The target is a PD(D/E)XK endonuclease domain-containing protein: MGHRKFRRKRHKDAGREKKLAIGKRNEFAIWGYLLEEDFDVFPSLVDDKGIDGVVGHEGRYFEVQIKSGENWNNQRGLSRSAVSANPDRIFLIYNTNEDEVRYFTGQHILDEIEWQESIDWPIPQIKLPKRMLEKYQSHDWAGFIAYLRAAN

The starting binder is a nanobody: EVQLLESGGGEVQPGGSLRLSCAASGFTFSNYFMSWYRQAPGKQREWVSIIFTIGSAAYAESVKGRFTISRDNAKNTLYLQMSSLRAEDTAVYYCARPVDGDYIVINRLDLLYWGQGTLVTVKP

Here is the predicted structure of the unmutated complex.
Amino acid sequence: MGHRKFRRKRHKDAGREKKLAIGKRNEFAIWGYLLEEDFDVFPSLVDDKGIDGVVGHEGRYFEVQIKSGENWNNQRGLSRSAVSANPDRIFLIYNTNEDEVRYFTGQHILDEIEWQESIDWPIPQIKLPKRMLEKYQSHDWAGFIAYLRAAN
Amino acid sequence: EVQLLESGGGEVQPGGSLRLSCAASGFTFSNYFMSWYRQAPGKQREWVSIIFTIGSAAYAESVKGRFTISRDNAKNTLYLQMSSLRAEDTAVYYCARPVDGDYIVINRLDLLYWGQGTLVTVKP
């Protein structure tokens, strides 16, 4: 089963980690972990609105976008326009090197991040600053699970 | 202004079928979860089904396998195909849109926009 079953760092003995070789595999691993936590999961096969799927629990349903990368500062595909249009959407940021996540609503991201915009520049991307990662340390996997279960 | 207008209700025999429609306007239809609720005489309004922006759906246990929710984003229209109808399905059926397009709590009826309803009567 080696490295393909779950993401593993190059040190297999360092603990369990999800086997996420590409962005889509990272996404399906997250869905698998949510299923283990007894959530309903509805993955999208088409990414035409930036939504990777929906997660449900006890009559509550949330749109989720998953972004992964080797570090917190390389979050491809998080655009200001997508965040601004979706203040209630969950953005789940997965750092594959650290095997850690952070979750934010679009509103959390809008409240904490300002991008410089130029009329000559393409659509800006959002990079999560260290201060935001520190401020929202409780928004890890356990915090995400608690958030999904506590929403009412 | 958000507007939801249901149609397609009527009388039907047990075991019969009906298709309800909900015409939506005043918002970008494709960006919202959409749902059906129903209210039988003397009872509280209850959730029937929801369809997500990605096209997947969830159903109340009482209607699973008999009802199918669908949407046509080009026509801004929500549908409920009802089959194998029973007397207990008699109710006013309501189209609903959540206040927030990316999130819903189905039991928070105060967080939904409502249509006027369409009556479905299944004869005894």
């Amino acid at each position: 089963m080696g490295h393909r079953k779950f993401r593993r760092k190059r040190h297999k003995d360092a603990g369990r980690e999800k086997k996420l070789a590409i962005g889509k595999r990272n996404e399906f691993a997250i869905w698998g972990y949510l299923l283990e936590e007894d959530f309903d999961v509805f993955p999208s096969l088409v990414d035409d609105k930036g939504i990777d799927g929906v997660v449900g629990h006890e009559g509550r349903y949330f749109e989720v976008q998953i972004k992964s990368g080797e570090n917190w500062n390389n979050q491809r595909g998080l655009s200001r326009s997508a965040v601004s249009a979706n203040p209630d959407r969950i953005f789940l940021i997965y750092n594959t090197n650290e095997d850690e996540v952070r979750y934010f609503t679009g509103q959390h991201i809008l409240d904490e991040i300002e991008w410089q915009e130029s009329i000559d520049w393409p659509i800006p991307q959002i990079k999560l600053p260290k201060r935001m990662l520190e401020k929202y340390q409780s928004h890890d996997w356990a915090g995400f699970i608690a958030y999904l279960r506590a929403a009412n | 202004e958000v507007q939801l207008l249901e149609s397609g209700g009527g009388e039907v025999q047990p075991g019969g079928s009906l298709r309800l429609s909900c015409a939506a306007s005043g918002f970008t239809f494709s960006n919202y979860f959409m749902s059906w609720y129903r209210q039988a005489p003397g009872k509280q309004r209850e959730w029937v089904s929801i369809i997500f922006t990605i096209g997947s759906a969830a159903y109340a246990e009482s209607v699973k396998g008999r009802f199918t929710i669908s949407r046509d984003n080009a026509k801004n229209t929500l549908y409920l195909q009802m089959s194998s109808l029973r007397a207990e399905d008699t109710a006013v059926y309501y189209c609903a849109r959540p206040v927030d397009g990316d999130y819903i709590v189905i039991n928070r009826l105060d967080l939904l926009y409502w249509g006027q309803g369409t009556l479905v009567t299944v004869k005894p």

The site centers on the target strand running from Arg60 to Glu63, with numbering sequential along each chain rather than by an antibody scheme. The nanobody's CDR3 lies alongside it, pairing backbone to backbone with target Gly59, Tyr61 and Glu63. CDR1 and CDR2 cover a hydrophobic patch formed by target Phe42, Val54 and Tyr61, while the target's charged Lys49, Asp88 and Arg89 sit in nearby loops. All structures and binding effects here come from computation, not from experiment. Each mutant is made from the reference, the best design so far, and compared with it.

The first mutant carries Gly101Ala in CDR3, where the glycine only grazes target Glu63. It ranks far worse than the starting design, and no reliable complex emerges. So slight a contact does not explain the loss. Alanine restricts the backbone more than glycine does, which may matter in the context of this particular loop sequence.

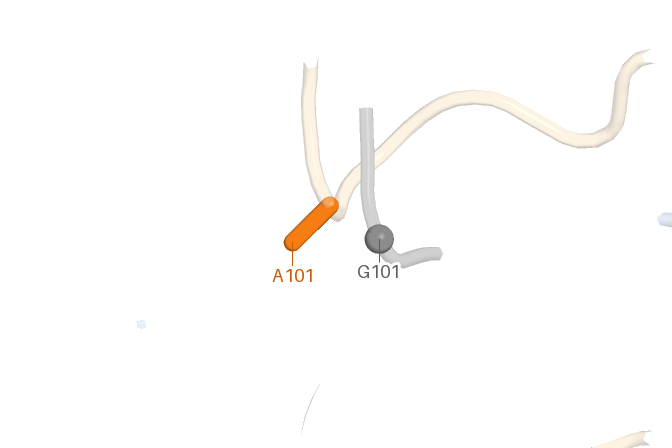
Gly101Ala is overlaid on the reference pose, with the old side chain gray and the new one orange; target residues, blue in these close-ups, are too distant to appear. Each close-up shows one of several predicted models, with close polar atoms joined by dashes; the discussion ignores those that don't recur across predictions.

Next, Ile54Asp in CDR2 is combined with Asp102Asn in CDR3. Ile54 nestles among target Phe42, Ser44, Ile51, Gly53 and Val54, while Asp102 pairs with the backbone of target Glu63, near its negative charge, and touches Asp88 and Arg89. The mutant is a far poorer predicted binder and cannot be placed with confidence. Burying a carboxylate in the largely nonpolar surroundings of position 54 is the likelier cause, though the two replacements are not separated.

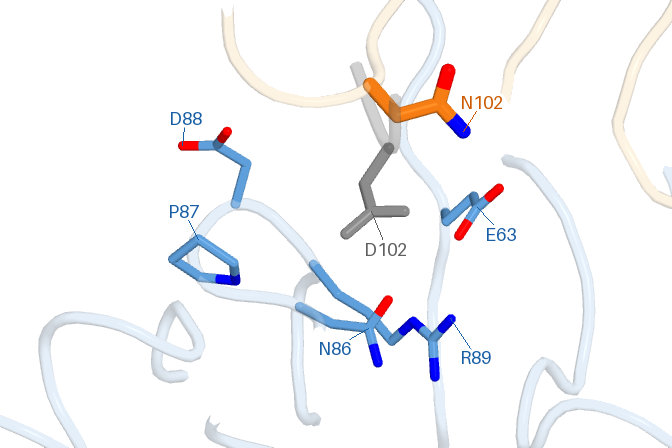
Asp102Asn is overlaid on the reference pose beside target Glu63, Asn86, Asp88 and Arg89.

Asn31Asp changes a CDR1 residue that hydrogen bonds to target Lys49. The result is inferior by the score. Although an acid might seem a natural partner for lysine, Asp31 scarcely reaches it. Elsewhere, binder Asp102 gains hydrogen bonds to the backbone of target Asp88 and Arg89 but also approaches the charge of Asp88. The lost bond and the added repulsion may outweigh those gains.

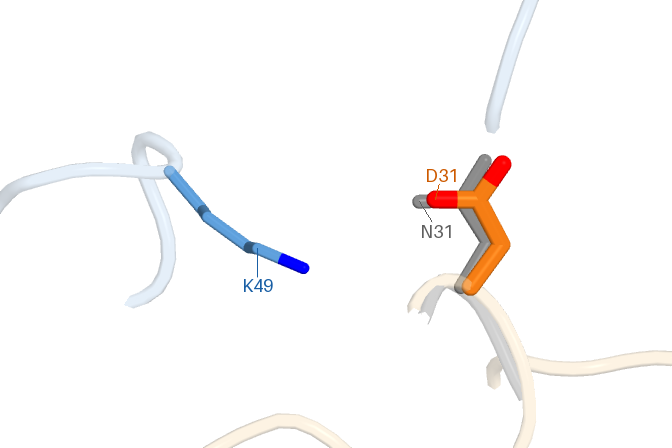
Asn31Asp is shown with target Lys49.

Also in CDR1, Phe33Leu replaces a ring that rests against target Val54, Tyr61 and Glu63. This mutant is predicted to bind far more weakly, with no dependable binding mode. Leucine is hydrophobic too, but it is smaller and lacks a flat face, so it probably cannot fill the same space.

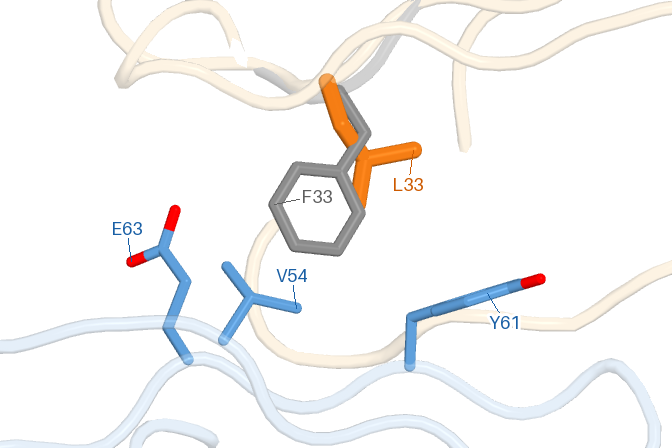
Phe33Leu is overlaid on the reference pose with target Val54, Tyr61 and Glu63.

Ser56Met lengthens a small CDR2 side chain lying against target Phe42. It ranks far worse, and the nanobody's position becomes uncertain. Methionine often sits well on aromatic rings, so the trouble may be a lack of room at this edge of the patch.

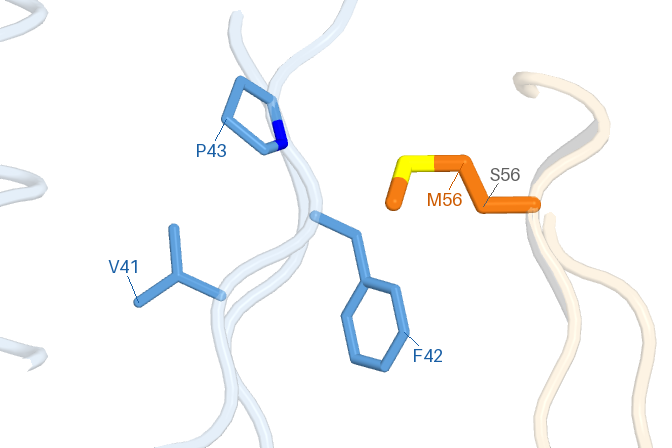
Ser56Met is overlaid on the reference pose near target Val41, Phe42 and Pro43.

With Ser30Trp, a large ring replaces the other CDR1 residue that hydrogen bonds to target Lys49. The mutant is a poorer predicted binder. Trp30 leans on the lysine, but the hydrogen bond is gone, and nonpolar contact with a flexible, charged side chain seems an inadequate substitute.

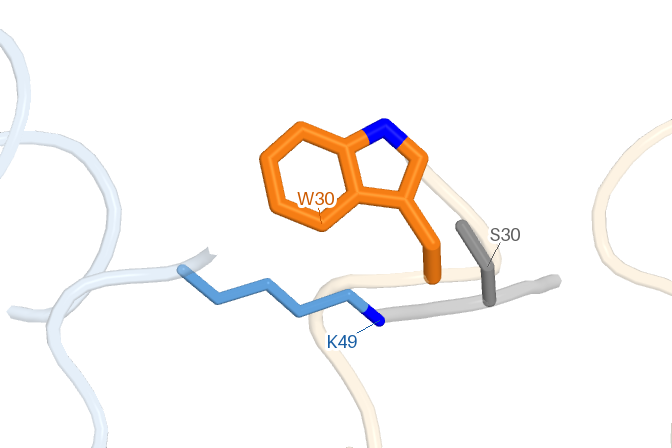
Ser30Trp is shown beside target Lys49.

Phe33Trp enlarges the CDR1 ring that meets target Val54, Tyr61 and Glu63. It ranks worse, though the drop is smaller than with leucine, and again the complex is poorly defined. Taken together, the two replacements suggest that an aromatic ring helps here and that phenylalanine is close to the size the site accepts.

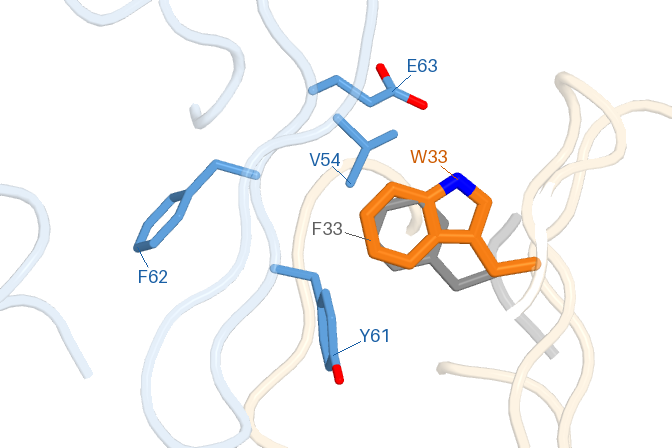
Phe33Trp is shown among target Val54, Tyr61, Phe62 and Glu63.

Phe52Ala and Tyr103Ala remove two rings at once. Phe52 in CDR2 covers target Phe42, Val54 and Tyr61, and Tyr103 in CDR3 contacts target Phe62 and Ala151. Predicted binding is far weaker, and no convincing arrangement of the two proteins is found. Stripping hydrophobic surface from both loops is the probable reason, but the share due to each is unknown.

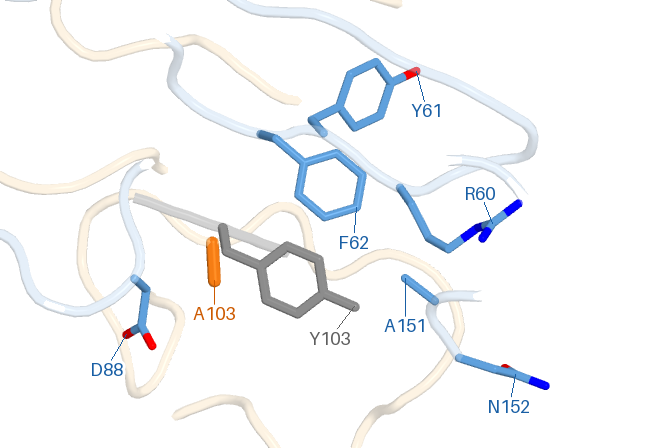
Tyr103Ala is overlaid on the reference pose, with target Arg60, Phe62 and Ala151 among the residues drawn.

Val105Asp puts an acid in CDR3 where valine touches target Arg60 and Asn152. This mutant ranks better and becomes the reference. Asp105 stays against Arg60 and no longer touches Asn152, while binder Ala58 loses contact with target Tyr61. A negative charge beside the arginine plausibly improves the electrostatics, although no salt bridge is modelled.

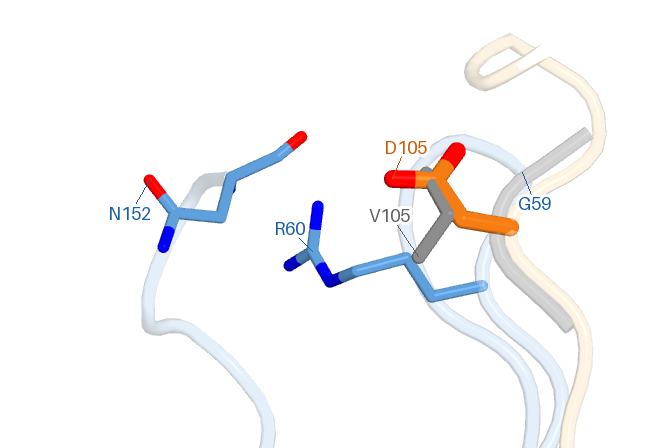
Val105Asp is shown with target Gly59, Arg60 and Asn152.

With Asp105 carried forward, Ser56Ile is paired with Tyr103Glu. Ser56 adjoins target Phe42, and Tyr103 now lies against target Arg60 and Phe62. The pair is far inferior by the score. Ile56 still touches Phe42, and Glu103 keeps Phe62 but leaves Arg60 despite their opposite charges. Binder Thr53 gains packing against target Glu63 and binder Asn107 bonds to the backbone of target Glu58, while the bond from binder Ser30 to target Lys49 disappears. Bulk at 56, loss of the ring at 103, or both could be responsible.

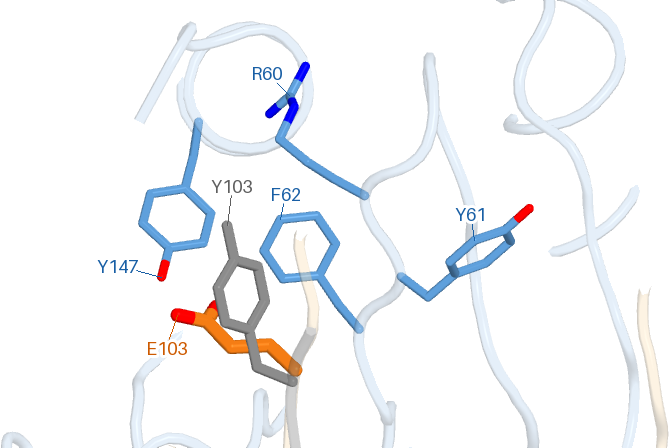
Tyr103Glu is shown with target Arg60, Tyr61, Phe62 and Tyr147.

Tyr103Ile, on its own, exchanges the ring on target Arg60 and Phe62 for a branched aliphatic group. The mutant is predicted to bind more weakly. Ile103 retains Phe62 and touches target Asp88 instead of Arg60, and binder Ala58 returns to target Tyr61. Hydrophobicity alone appears insufficient, perhaps because it takes a ring to span both the arginine and the phenylalanine.

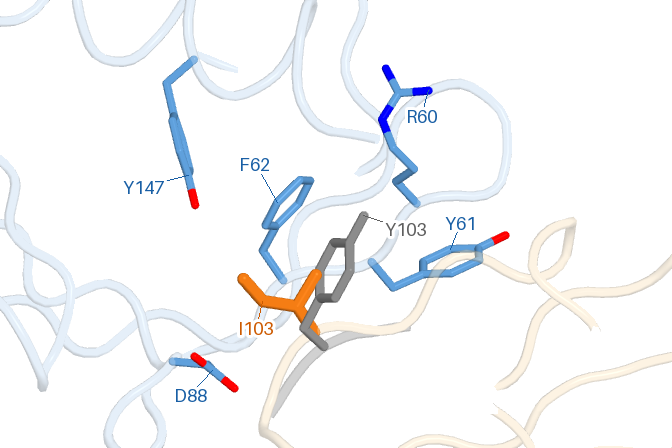
Tyr103Ile is shown near target Arg60, Tyr61, Phe62, Asp88 and Tyr147.

In CDR2, Phe52Ile makes a similar exchange at the ring covering target Phe42, Val54 and Tyr61. It ranks far worse. Ile52 reaches the first two but not Tyr61, and other contacts go as well: binder Ser30 with target Lys49, binder Ile54 with target Gly53, and binder Ile106 with target Tyr61. Losses in all three loops suggest that Phe52 helps seat the whole nanobody.

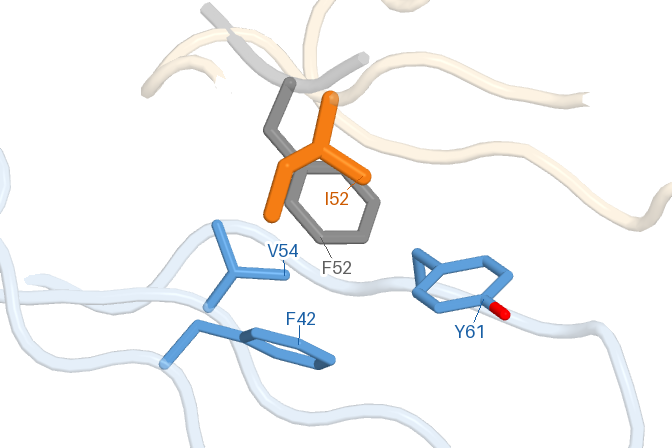
Phe52Ile is shown against target Phe42, Val54 and Tyr61.

Tyr103Val places a short, branched side chain where tyrosine meets target Arg60 and Phe62. This is a poorer predicted binder than the reference. Val103 loses both partners and touches only target Asp88. Binder Ala58 regains target Tyr61, but binder Ser30 loses its bond to target Lys49. Like isoleucine, valine probably lacks the reach and flat surface of the ring.

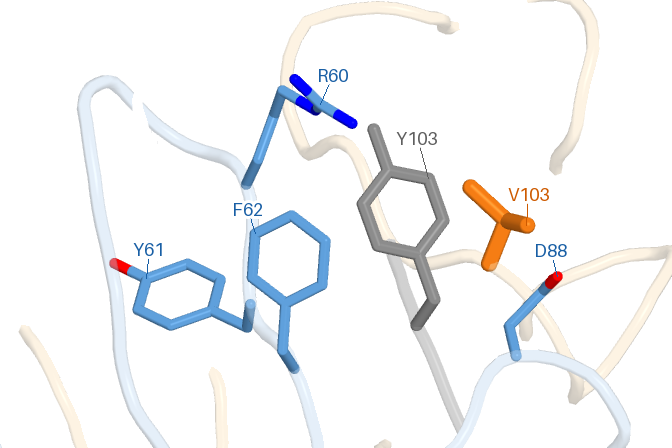
Tyr103Val is shown with target Arg60, Tyr61, Phe62 and Asp88.

Asp100Arg and Gly101Ala alter adjacent CDR3 residues. Asp100 sits against target Asp88, acid next to acid, and Gly101 only brushes target Glu63. The double mutant is superior by the score, so both replacements join Asp105 in the reference. Arg100 forms a salt bridge with Asp88, which Ala101 hardly contacts. Turning repulsion into attraction is an appealing explanation, but the arginine is not tested alone. The same alanine is very costly in the starting design, so its effect may depend on its neighbors, or be outweighed here.

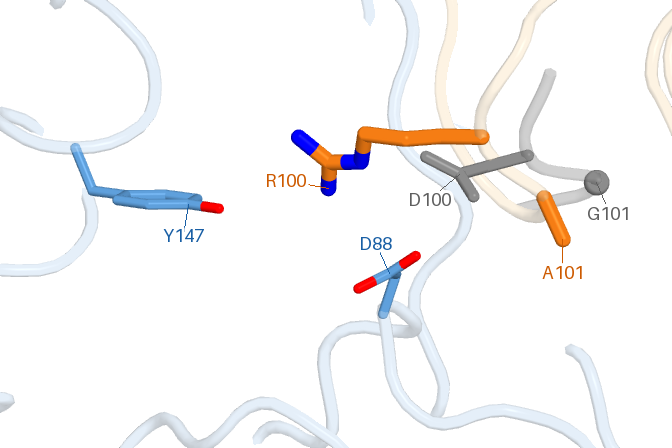
Asp100Arg and Gly101Ala are shown with target Asp88 and Tyr147.

Ile50Tyr in CDR2 and Ile104Phe in CDR3 introduce two rings around target Tyr61. Both isoleucines touch that residue in the current reference, and Ile104 also pairs with its backbone. The mutant ranks far worse and has no trustworthy placement on the target. Binder Phe33, Phe52 and Ile106 already surround Tyr61, so crowding is a reasonable guess, though either replacement could be the cause.

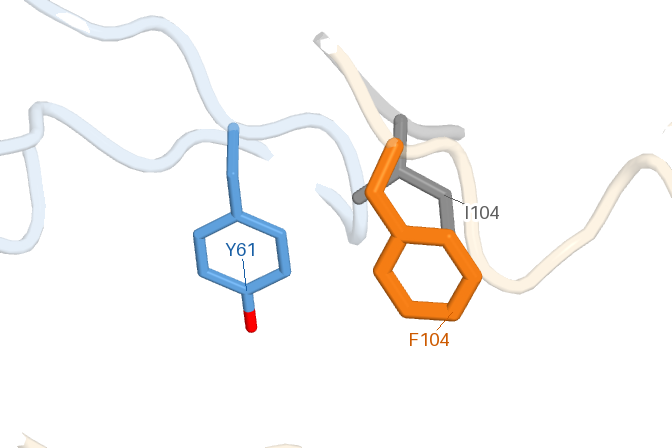
Ile104Phe is shown next to target Tyr61.

Asp102Ser removes a CDR3 charge from mixed surroundings. In the reference, Asp102 makes a salt bridge to target Arg89, bonds to that residue's backbone and touches target Asp88, but it also sits near the carboxylate of target Glu63, its backbone partner. The mutant is predicted to bind more tightly and becomes the reference. Ser102 preserves the backbone pairing and the packing on all three residues, and it hydrogen bonds to target Glu63 and Asn86. Those bonds, with relief from repulsion, apparently more than repay the lost polar links to Arg89.

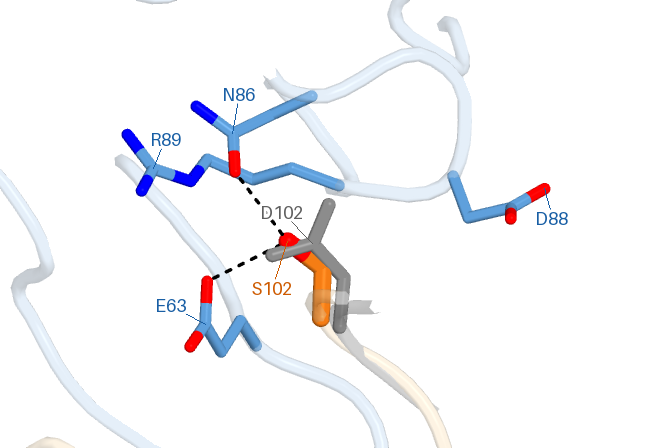
Asp102Ser is shown among target Glu63, Asn86, Asp88 and Arg89.

Ile50Leu and Tyr103Phe reshape the side chain touching target Tyr61 and remove the hydroxyl from the ring on target Arg60 and Phe62. The mutant ranks about the same, and the reference is kept. Both new residues hold the same partners as the old ones. Unless opposing effects cancel, position 50 accepts either aliphatic isomer and the hydroxyl at 103 contributes little.

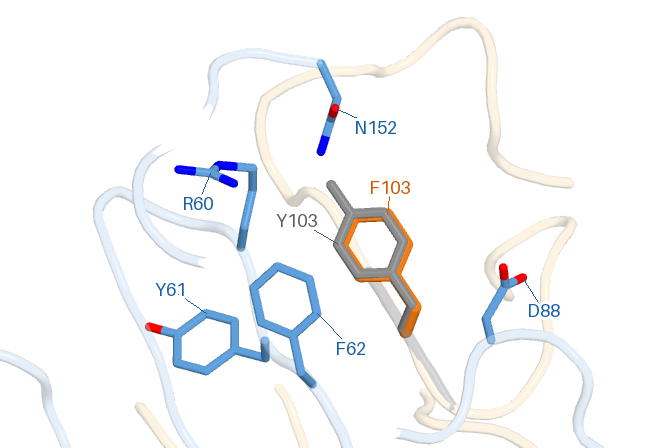
Tyr103Phe is shown with target Arg60, Tyr61, Phe62, Asp88 and Asn152.

The best design of the series carries Asp100Arg, Gly101Ala, Asp102Ser and Val105Asp, all in CDR3. It ranks far better than the start, and its interface is predicted with confidence.

Its sequence is: EVQLLESGGGEVQPGGSLRLSCAASGFTFSNYFMSWYRQAPGKQREWVSIIFTIGSAAYAESVKGRFTISRDNAKNTLYLQMSSLRAEDTAVYYCARPVRASYIDINRLDLLYWGQGTLVTVKP

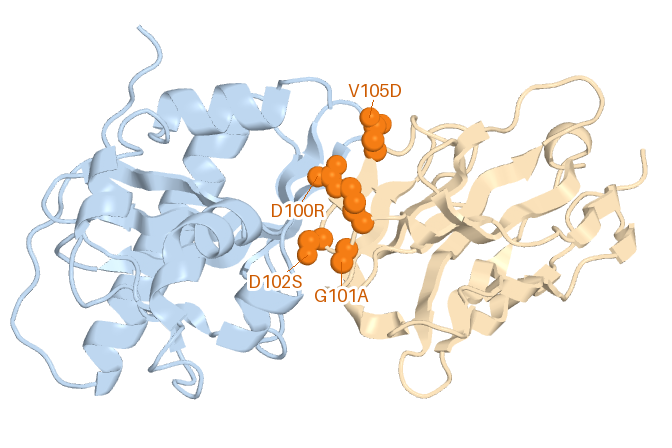
The whole final complex is shown with the target pale blue, the binder pale orange and the side chains that differ from the start as orange spheres.

Against this target, the predictions favor a closely fitted hydrophobic cover over Phe42, Val54 and Tyr61. On the binder, that means phenylalanine at 33 and 52, with isoleucine retained at 54 and an aliphatic residue at 50. Beside this cover, binder residues 102, 104 and 106 pair with the target backbone, and a tyrosine or phenylalanine ring at 103 spans target Arg60 and Phe62. Around the rim, the favored side chains complement the target's charges: arginine at 100 for Asp88 (tested only with alanine at 101), a small neutral hydroxyl at 102 for Glu63 and Asn86, and an acid at 105 near Arg60. Binder Ser30 and Asn31 supply the hydrogen bonds to target Lys49.

The predictions disfavor trading the binder's rings at 33, 52 or 103 for aliphatic groups, adding bulk at 30, 33 or 56, and placing acids beside target Glu63 or Asp88. An acid at 54 and rings at 50 and 104 also look unwise, though that evidence comes only from double mutants. An opposite charge nearby is not sufficient either, as the aspartate at 31 gives up a hydrogen bond and lowers predicted binding.